The target is a bacterial 8-oxo-dGTP diphosphatase.

Target sequence: MNRVVRVVAAVIERDGLYLITQRRKTAVLPLLWEFPGGKVEEGETDQDAVRREVMHRLGTTVHCGRLLNFVNHPYEHYTVDLYLYECKLPEGIEPRNLAVQDFRWVKSGDFEGYSFTPADEASMSALLGEKLPPKA

Starting nanobody, numbered sequentially along the chain like the target: EVQLVESGGGLVQPGGSLTLSCAASGFTFSNNPMAWYRQAPGKKRELVAYISTDGSTRYMKSVKGRFTISRDNAKNSVYLQMNSLRAEDTAVYYCAALDFDKDTAYWGQGTLVTVSS

Predicted structure:
Amino acid sequence: MNRVVRVVAAVIERDGLYLITQRRKTAVLPLLWEFPGGKVEEGETDQDAVRREVMHRLGTTVHCGRLLNFVNHPYEHYTVDLYLYECKLPEGIEPRNLAVQDFRWVKSGDFEGYSFTPADEASMSALLGEKLPPKA
Amino acid sequence: EVQLVESGGGLVQPGGSLTLSCAASGFTFSNNPMAWYRQAPGKKRELVAYISTDGSTRYMKSVKGRFTISRDNAKNSVYLQMNSLRAEDTAVYYCAALDFDKDTAYWGQGTLVTVSS
Repeated sequence: MNRVVRVVAAVIERDGLYLITQRRKTAVLPLLWEFPGGKVEEGETDQDAVRREVMHRLGTTVHCGRLLNFVNHPYEHYTVDLYLYECKLPEGIEPRNLAVQDFRWVKSGDFEGYSFTPADEASMSALLGEKLPPKA
Repeated sequence: EVQLVESGGGLVQPGGSLTLSCAASGFTFSNNPMAWYRQAPGKKRELVAYISTDGSTRYMKSVKGRFTISRDNAKNSVYLQMNSLRAEDTAVYYCAALDFDKDTAYWGQGTLVTVSS
């Protein structure tokens, strides 16, 4: 019951757009949207996990910066500790769909048109508040 | 074997109401969150409503206030009450069971809802 899984995600912004990815149809929480990321593995730093997960899903490296947000979100059989990191793609690099259902570049004002995972949705309320006010 | 069987689809006029049912078997129903998804012709399948094991619910924006998901653990069933139906609600509706332990979703075959005047 209450095991905790440490999960990292990359908030990748480019020209006012954020990269979001869609979970595969066969996965739990199917077809919901999330920032690209995954479980931190034993012996791995958060930054290494972010780079590994983005490479696996989108075929690219990222420059991983500061922690933007943390959320503890309980699901039925485990709790997710979700850490969101500010990230940038290397200049001139485009992501490829290697391991997600779909991905899109989306303005934060359009996020309400997408169904995000509960954990990402909880984290996004704080993130959107920081982005929407005139001064973050 | 996990089985999900949707029923209750049909033709209804705009502004009308319809109740979808999903009968589940082959797993411990009360331990799994359930969801309704839909797929309109030529569109991608999308989440409509989600209900957790404790009864907490979430809805896509376009159906909030019009649709209600509920579950009856004694009957191993999940329901979708659809009110104030619109043409854009026309779709095949799918029941899904969410297994967090196996990181897997199970799907029914779907039931067609057509909203047309």

Every structure and outcome here comes from computation rather than measurement.

Do Ser52 to Arg, Thr53 to Val and Phe100 to Tyr together make the starting nanobody a better or a worse binder? In CDR2, Ser52 grazes target Glu76, while Thr53 lies against it and forms a backbone hydrogen bond. In CDR3, Phe100 nestles against target Val28, Leu29, Tyr75 and Tyr78.

Prediction: A worse binder. Arg52 hydrogen-bonds to target His73 and meets Pro118, and the other two positions keep their partners, so the contacts do not explain the decline. The starting sequence remains the parent, the best design so far and the base for new mutations.

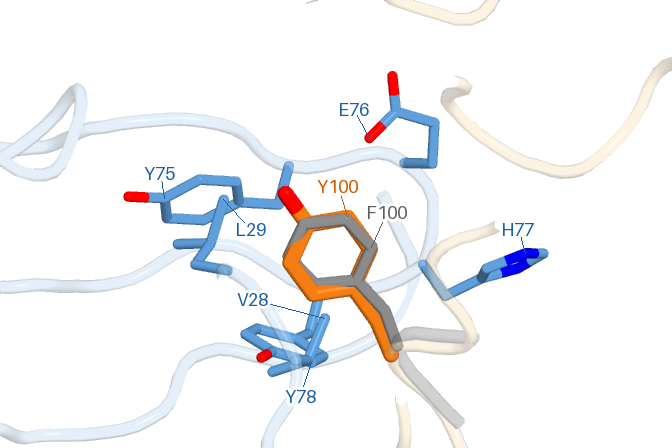
Phe100 to Tyr near target Val28, Leu29 and Tyr75 through Tyr78, with the old side chain gray, the new one orange and target residues blue. Here and below, any dashes link polar atoms that lie close in one sampled model; a bond that most other predictions lack is treated as absent in the text.

Does Thr104 to Arg bring about stronger binding than the parent's? This CDR3 threonine only brushes target Thr26, Ala27 and Val28.

Prediction: No; binding about matches the parent, which is kept. Arginine skims the same residues, so its charge probably has little to act on.

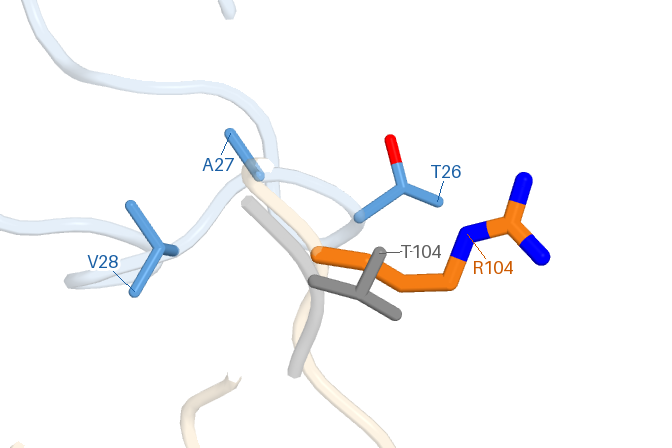
Thr104 to Arg beside target Thr26, Ala27 and Val28.

What is the effect of Phe100 to Ile on binding? The parent's ring sits among target Val28, Leu29, Tyr75 and Tyr78.

Prediction: Negative, and strongly so. No reliable bound arrangement emerges. Isoleucine is hydrophobic, but its short, branched shape probably cannot span this patch as a flat ring does.

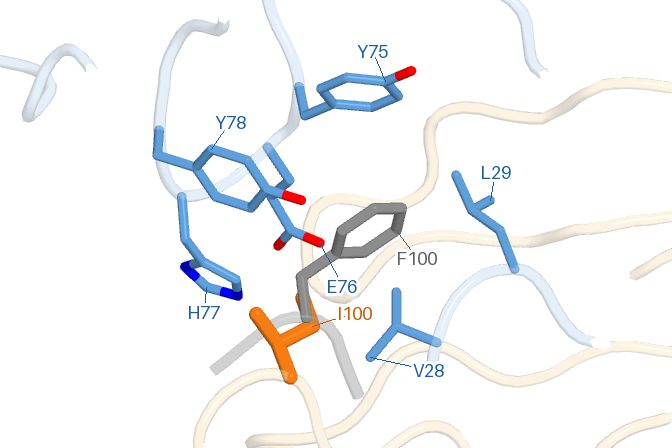
Phe100 to Ile with target Val28, Leu29, Tyr75 and Tyr78.

What does Phe100 to Met do to affinity? It puts a flexible chain in place of the ring that touches the same target valine, leucine and tyrosines.

Prediction: Lowers it sharply. The binder cannot be placed with confidence, which suggests that a longer nonpolar chain is still no substitute for a rigid aromatic face.

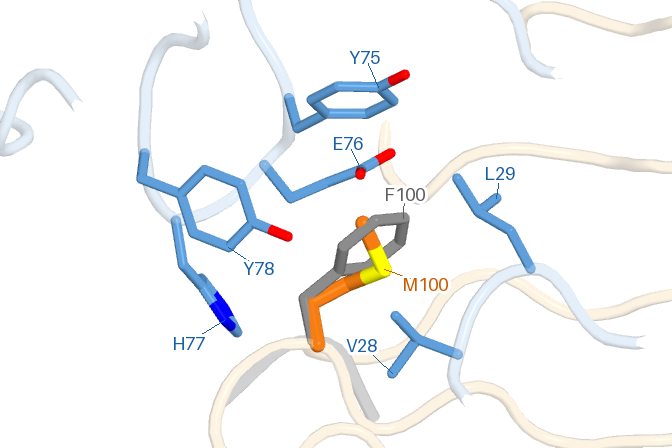
Phe100 to Met among target Val28, Leu29, Tyr75 and Tyr78.

Is the binder better or worse with Phe100 to Gly? This removes the side chain lying between target Val28 and Leu29 in one loop and Tyr75 and Tyr78 in another.

Prediction: A far worse binder. The modelled complex is uncertain, presumably because glycine offers nothing to fill the space between the loops.

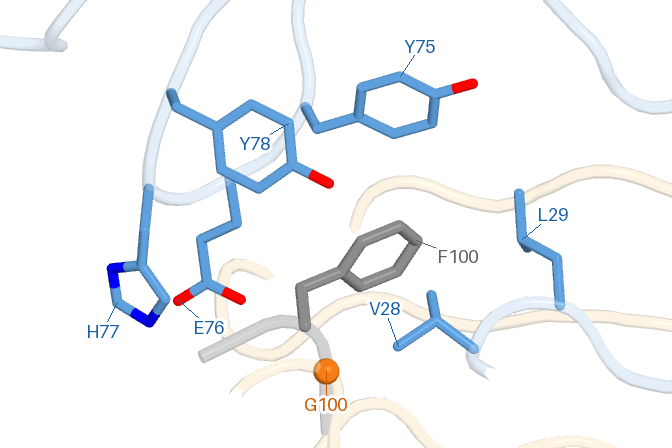
Phe100 to Gly near target Val28, Leu29, Tyr75 and Tyr78.

Does Ala105 to Tyr strengthen binding? This CDR3 alanine rests on target Pro30 and shares a backbone-to-backbone hydrogen bond with target Thr26.

Prediction: No, binding weakens greatly. There is no dependable structure to inspect, but where the two backbones run this close, tyrosine is probably too bulky.

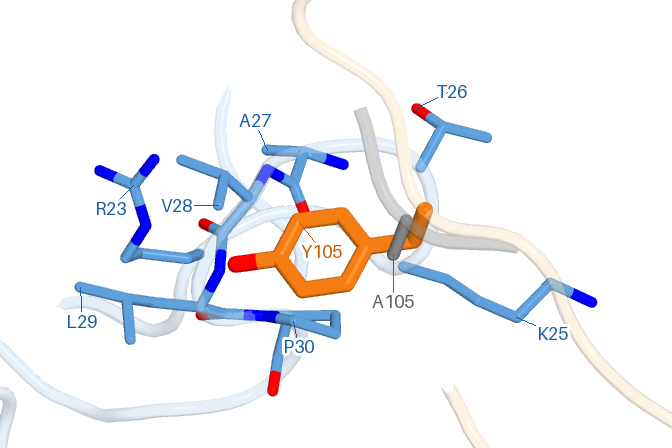
Ala105 to Tyr, overlaid on the parent's pose, with target Arg23 and Lys25 through Pro30.

What is the joint effect of Arg58 to Leu, Phe100 to Asp and Ala105 to Val? Arg58, in CDR2, forms a salt bridge with target Glu121, touches Pro118 and hydrogen-bonds to the Phe116 backbone. Binder Phe100 fills the hydrophobic patch, and Ala105 adjoins target Thr26 and Pro30.

Prediction: Strongly negative. No convincing complex forms in the model. Removing a salt bridge, putting charge into a nonpolar patch and crowding a backbone contact could each contribute.

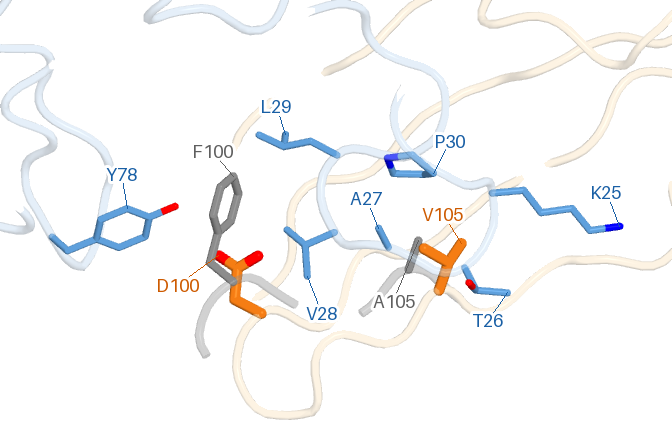
Ala105 to Val and Phe100 to Asp with target Lys25 through Pro30 and Tyr78.

What do Arg58 to Ile, Phe100 to Tyr and Ala105 to Val do to affinity? In the parent, these positions engage the target around Glu121, Tyr75 and Pro30, respectively.

Prediction: They lower it greatly, leaving the binding geometry unresolved. Keeping a ring at position 100 is evidently not enough, though the blame cannot be assigned to any one mutation.

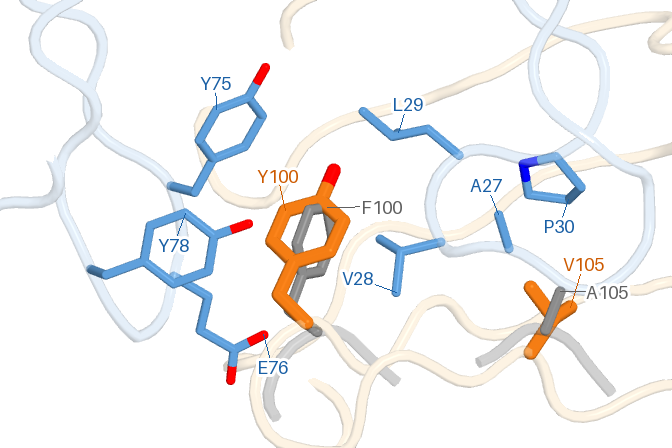
Phe100 to Tyr and Ala105 to Val with target Ala27 through Pro30, Tyr75 and Tyr78.

Does Asp103 to Met make a better or a worse binder? This CDR3 aspartate forms a salt bridge with target Arg23, and both its backbone and side chain hydrogen-bond to the backbone of target Val28.

Prediction: A much worse binder, with no trustworthy placement on the target. Methionine lacks the carboxylate, whose polar contacts probably help hold CDR3 in position.

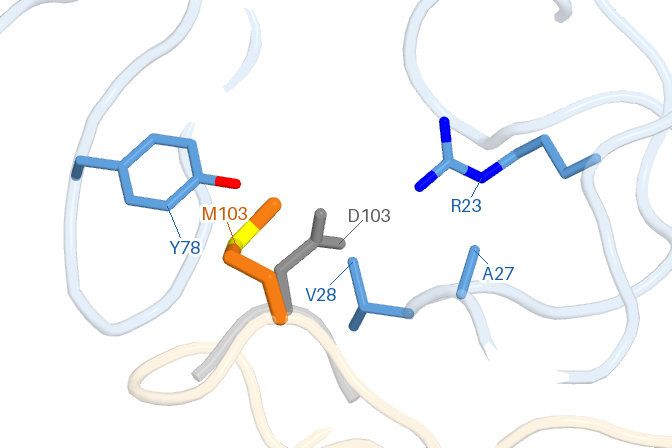
Asp103 to Met near target Arg23, Ala27, Val28 and Tyr78.

Does Leu98 to Tyr give stronger binding than the parent's? The leucine, in CDR3, leans on target Pro30.

Prediction: Yes, stronger binding results, and this design becomes the parent. Tyr98 reaches target Val28 and Leu29 as well as Pro30, and covering more of this nonpolar loop is the likely benefit. Elsewhere, binder Thr104 gains a hydrogen bond to the target's Thr26 backbone, while binder Arg58 loses its bond to target Phe116.

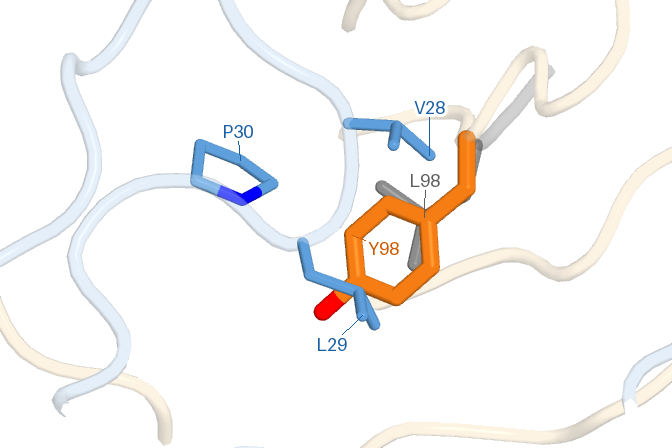
Leu98 to Tyr beside target Val28, Leu29 and Pro30.

How does Asp103 to Glu affect binding? In the current parent, the aspartate pairs with target Arg23.

Prediction: Positively, and Glu103 is carried forward. It forms a salt bridge with target Lys39 instead, along with a backbone-to-backbone hydrogen bond to Val28, although binder Trp107 loses contact with target Leu31. The extra methylene may let the acid reach a positive partner while the backbone sits comfortably.

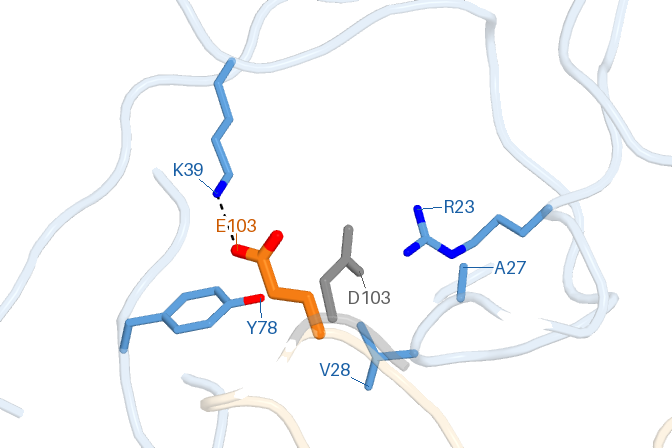
Asp103 to Glu with target Arg23, Val28 and Lys39.

What does Phe100 to Trp do to affinity? The phenylalanine still contacts target Val28, Leu29, Tyr75 and Tyr78.

Prediction: Lowers it, so the parent stands. Tryptophan keeps those partners, adds target His77 and hydrogen-bonds to Glu76. However, binder Tyr50, Tyr98 and Asp101 lose their packing against target Pro118, Val28 and His77, respectively. In this setting, the larger ring seems to fit at the expense of other residues.

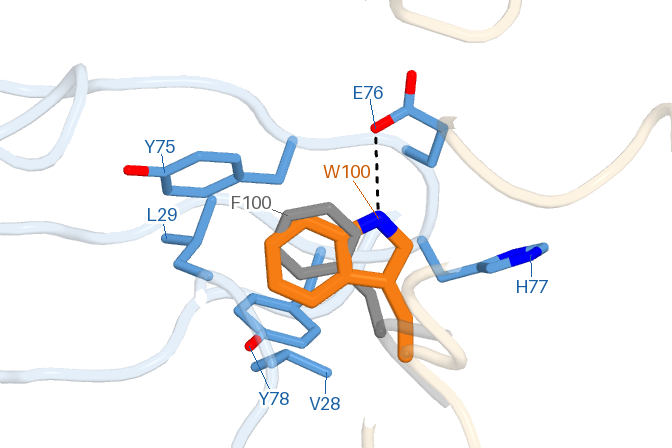
Phe100 to Trp among target Val28, Leu29 and Tyr75 through Tyr78.

Do Pro33 to Gly, Phe100 to Trp and Thr104 to Arg together yield a better or a worse binder? Pro33, in CDR1, presses on target Glu76, Phe100 occupies its usual patch, and Thr104 hydrogen-bonds to the target's Thr26 backbone.

Prediction: A better binder, and the new parent. Trp100 keeps the old ring's partners, adds target Glu76 and His77, and hydrogen-bonds to Glu76. Gly33 and Arg104 make only glancing contact. Binder Tyr50 now hydrogen-bonds to target Glu76, binder Ser52 settles against it, and binder Asn31 gains a backbone hydrogen bond to target His77. In exchange, binder Leu47 and Tyr50 part from target Ser115 and Pro118, and binder Thr53 loses a hydrogen bond to Glu76 while keeping its backbone one. Removing the proline may let the interface adjust around tryptophan, but Gly33 is not tested alone.

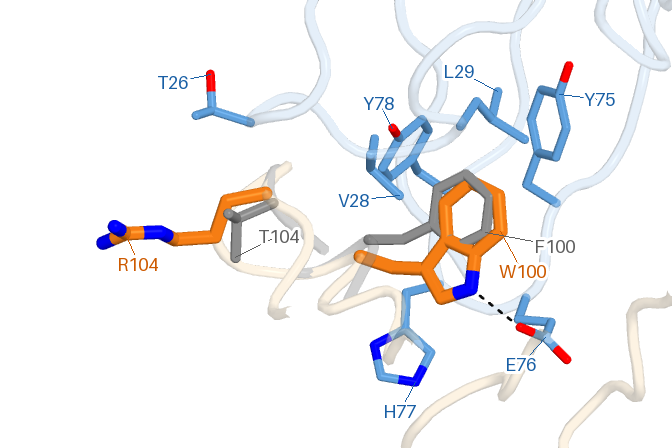
Phe100 to Trp and Thr104 to Arg with target Thr26, Val28, Leu29 and Tyr75 through Tyr78.

Do Thr53 to His, Arg58 to His and Asp101 to Thr strengthen binding? Thr53 has a backbone hydrogen bond to target Glu76, Arg58 pairs with target Glu121, and Asp101, in CDR3, touches and hydrogen-bonds to target His77.

Prediction: No, binding weakens greatly. His53 keeps the backbone bond and lies against target Glu76, but His58 scarcely reaches Glu121 and Thr101 has no stable partner. Binder Ser52 also loses its packing, and binder Glu103 its backbone bond. The missing salt bridge at position 58 is a plausible cause, though not an isolated one.

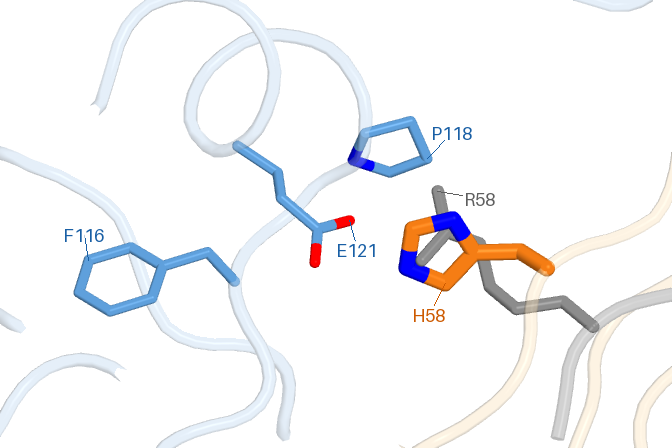
Arg58 to His near target Phe116, Pro118 and Glu121.

What is the combined effect of Gly33 to Lys, Asp99 to Leu and Asp101 to Thr? Gly33 grazes target Glu76, Asp99 in CDR3 lightly meets target Val28, and Asp101 bonds to target His77.

Prediction: Strongly negative. The complex is too uncertain for its contacts to supply a reason. Lysine may crowd the region around target Glu76, or losing the aspartates may reshape CDR3.

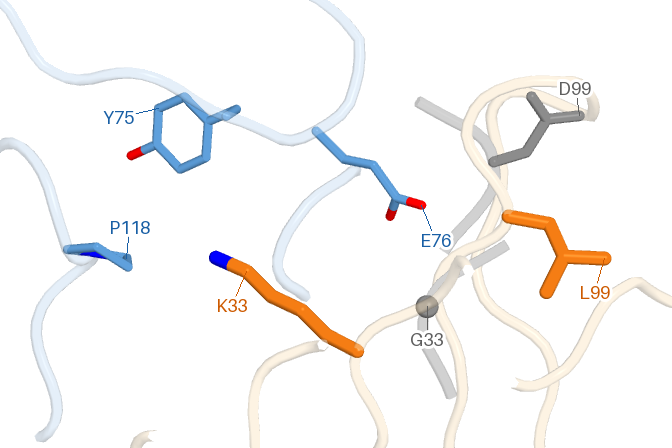
Gly33 to Lys and Asp99 to Leu with target Tyr75, Glu76 and Pro118.

What does Trp100 to Phe do to affinity? The tryptophan spans target Val28, Leu29 and Tyr75 through Tyr78, with a hydrogen bond to Glu76.

Prediction: Lowers it, so Trp100 stays. Phenylalanine gives up that bond and the contacts with target His77 and Tyr78, while binder Thr53 replaces Ser52 in packing against Glu76. The preferred ring thus appears to depend on its surroundings: phenylalanine with binder Pro33 and Thr104, tryptophan with Gly33 and Arg104.

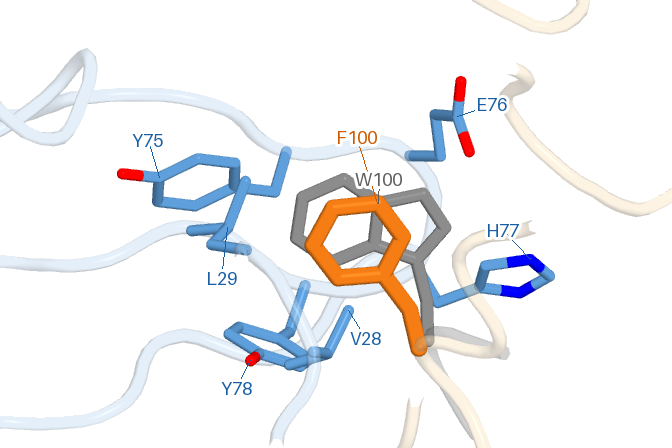
Trp100 to Phe beside target Val28, Leu29 and Tyr75 through Tyr78.

Does Tyr98 to Phe turn the parent into a better or a worse binder? The tyrosine covers target Val28, Leu29 and Pro30.

Prediction: A worse binder. Phe98 retains target Leu29 and Pro30 but loses Val28. Binder Asp101 also lets go of target His77, and binder Glu103 loses its backbone bond to Val28. The hydroxyl may help seat CDR3, even without a modelled hydrogen bond to the target.

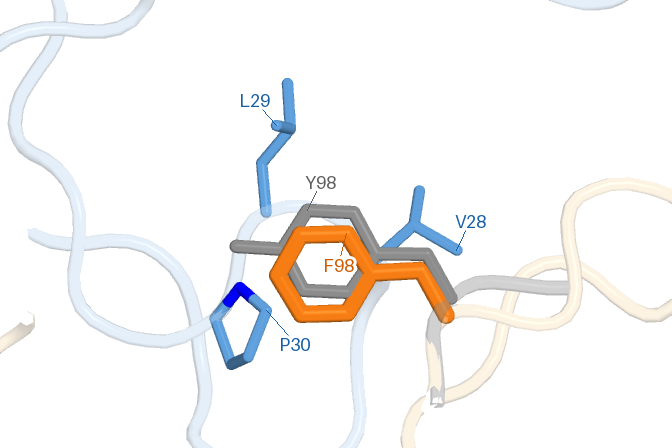
Tyr98 to Phe with target Val28, Leu29 and Pro30.

Does Asp101 to Thr alone bring about stronger binding? The aspartate rests against target His77 and hydrogen-bonds to it.

Prediction: No; binding roughly matches the parent, which is retained. Thr101 only brushes target His77 and binder Asn31 loses its bond there, while binder Thr53 gains packing on target Glu76. These His77 bonds seem dispensable, which suggests that the large losses in earlier designs containing Thr101 involve the accompanying mutations.

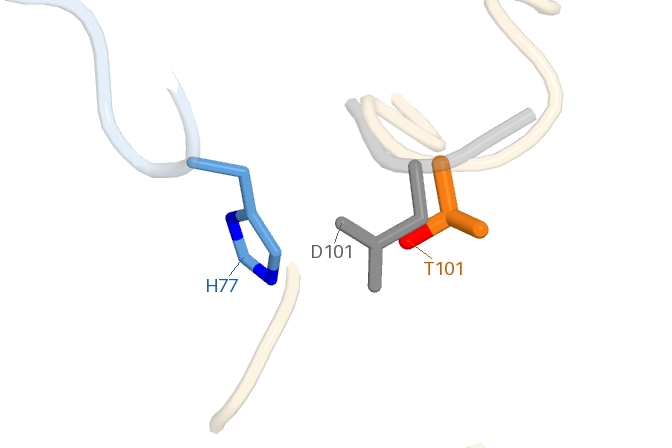
Asp101 to Thr beside target His77.

The best design overall carries Pro33 to Gly, Leu98 to Tyr, Phe100 to Trp, Asp103 to Glu and Thr104 to Arg. It is predicted to bind far better than the start, with a confidently modelled interface.

Final sequence: EVQLVESGGGLVQPGGSLTLSCAASGFTFSNNGMAWYRQAPGKKRELVAYISTDGSTRYMKSVKGRFTISRDNAKNSVYLQMNSLRAEDTAVYYCAAYDWDKERAYWGQGTLVTVSS

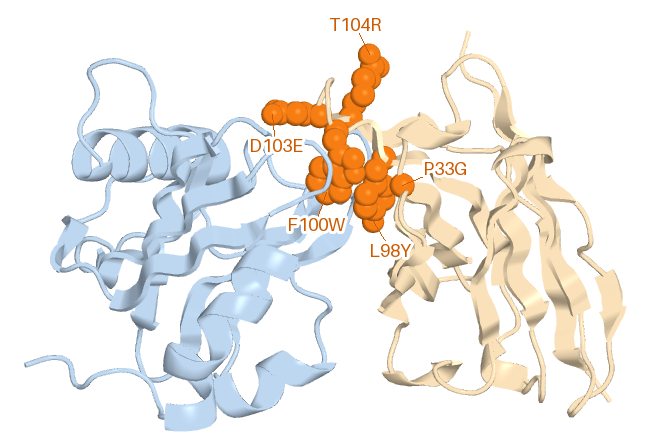
The whole final complex, with the target pale blue, the binder pale orange and side chains that differ from the start as orange spheres.

What does this target want from a binder? The predictions favor aromatic CDR3 residues against two target loops, Val28 through Pro30 and Tyr75 through Tyr78. Binder position 98 does best with tyrosine, ahead of leucine or phenylalanine. Position 100 calls for a ring, with tryptophan preferred when Gly33 and Arg104 accompany it. Position 103 favors an acid, especially glutamate reaching target Lys39, and position 105 appears to suit a small residue such as alanine.

Around this core, the modelled binder holds target Glu76 with Tyr50, Ser52 and Thr53, and target Glu121 with Arg58. Its framework residues Tyr37, Leu47 and Trp107 cover target Pro30 through Leu32, and its Lys44 pairs with target Asp102, though no mutation tests these framework contacts.

The predictions disfavor nonaromatic residues at binder position 100, losing the acid at 103 and adding bulk at 105. Replacing Arg58 also looks risky, although that evidence comes only from combined mutations.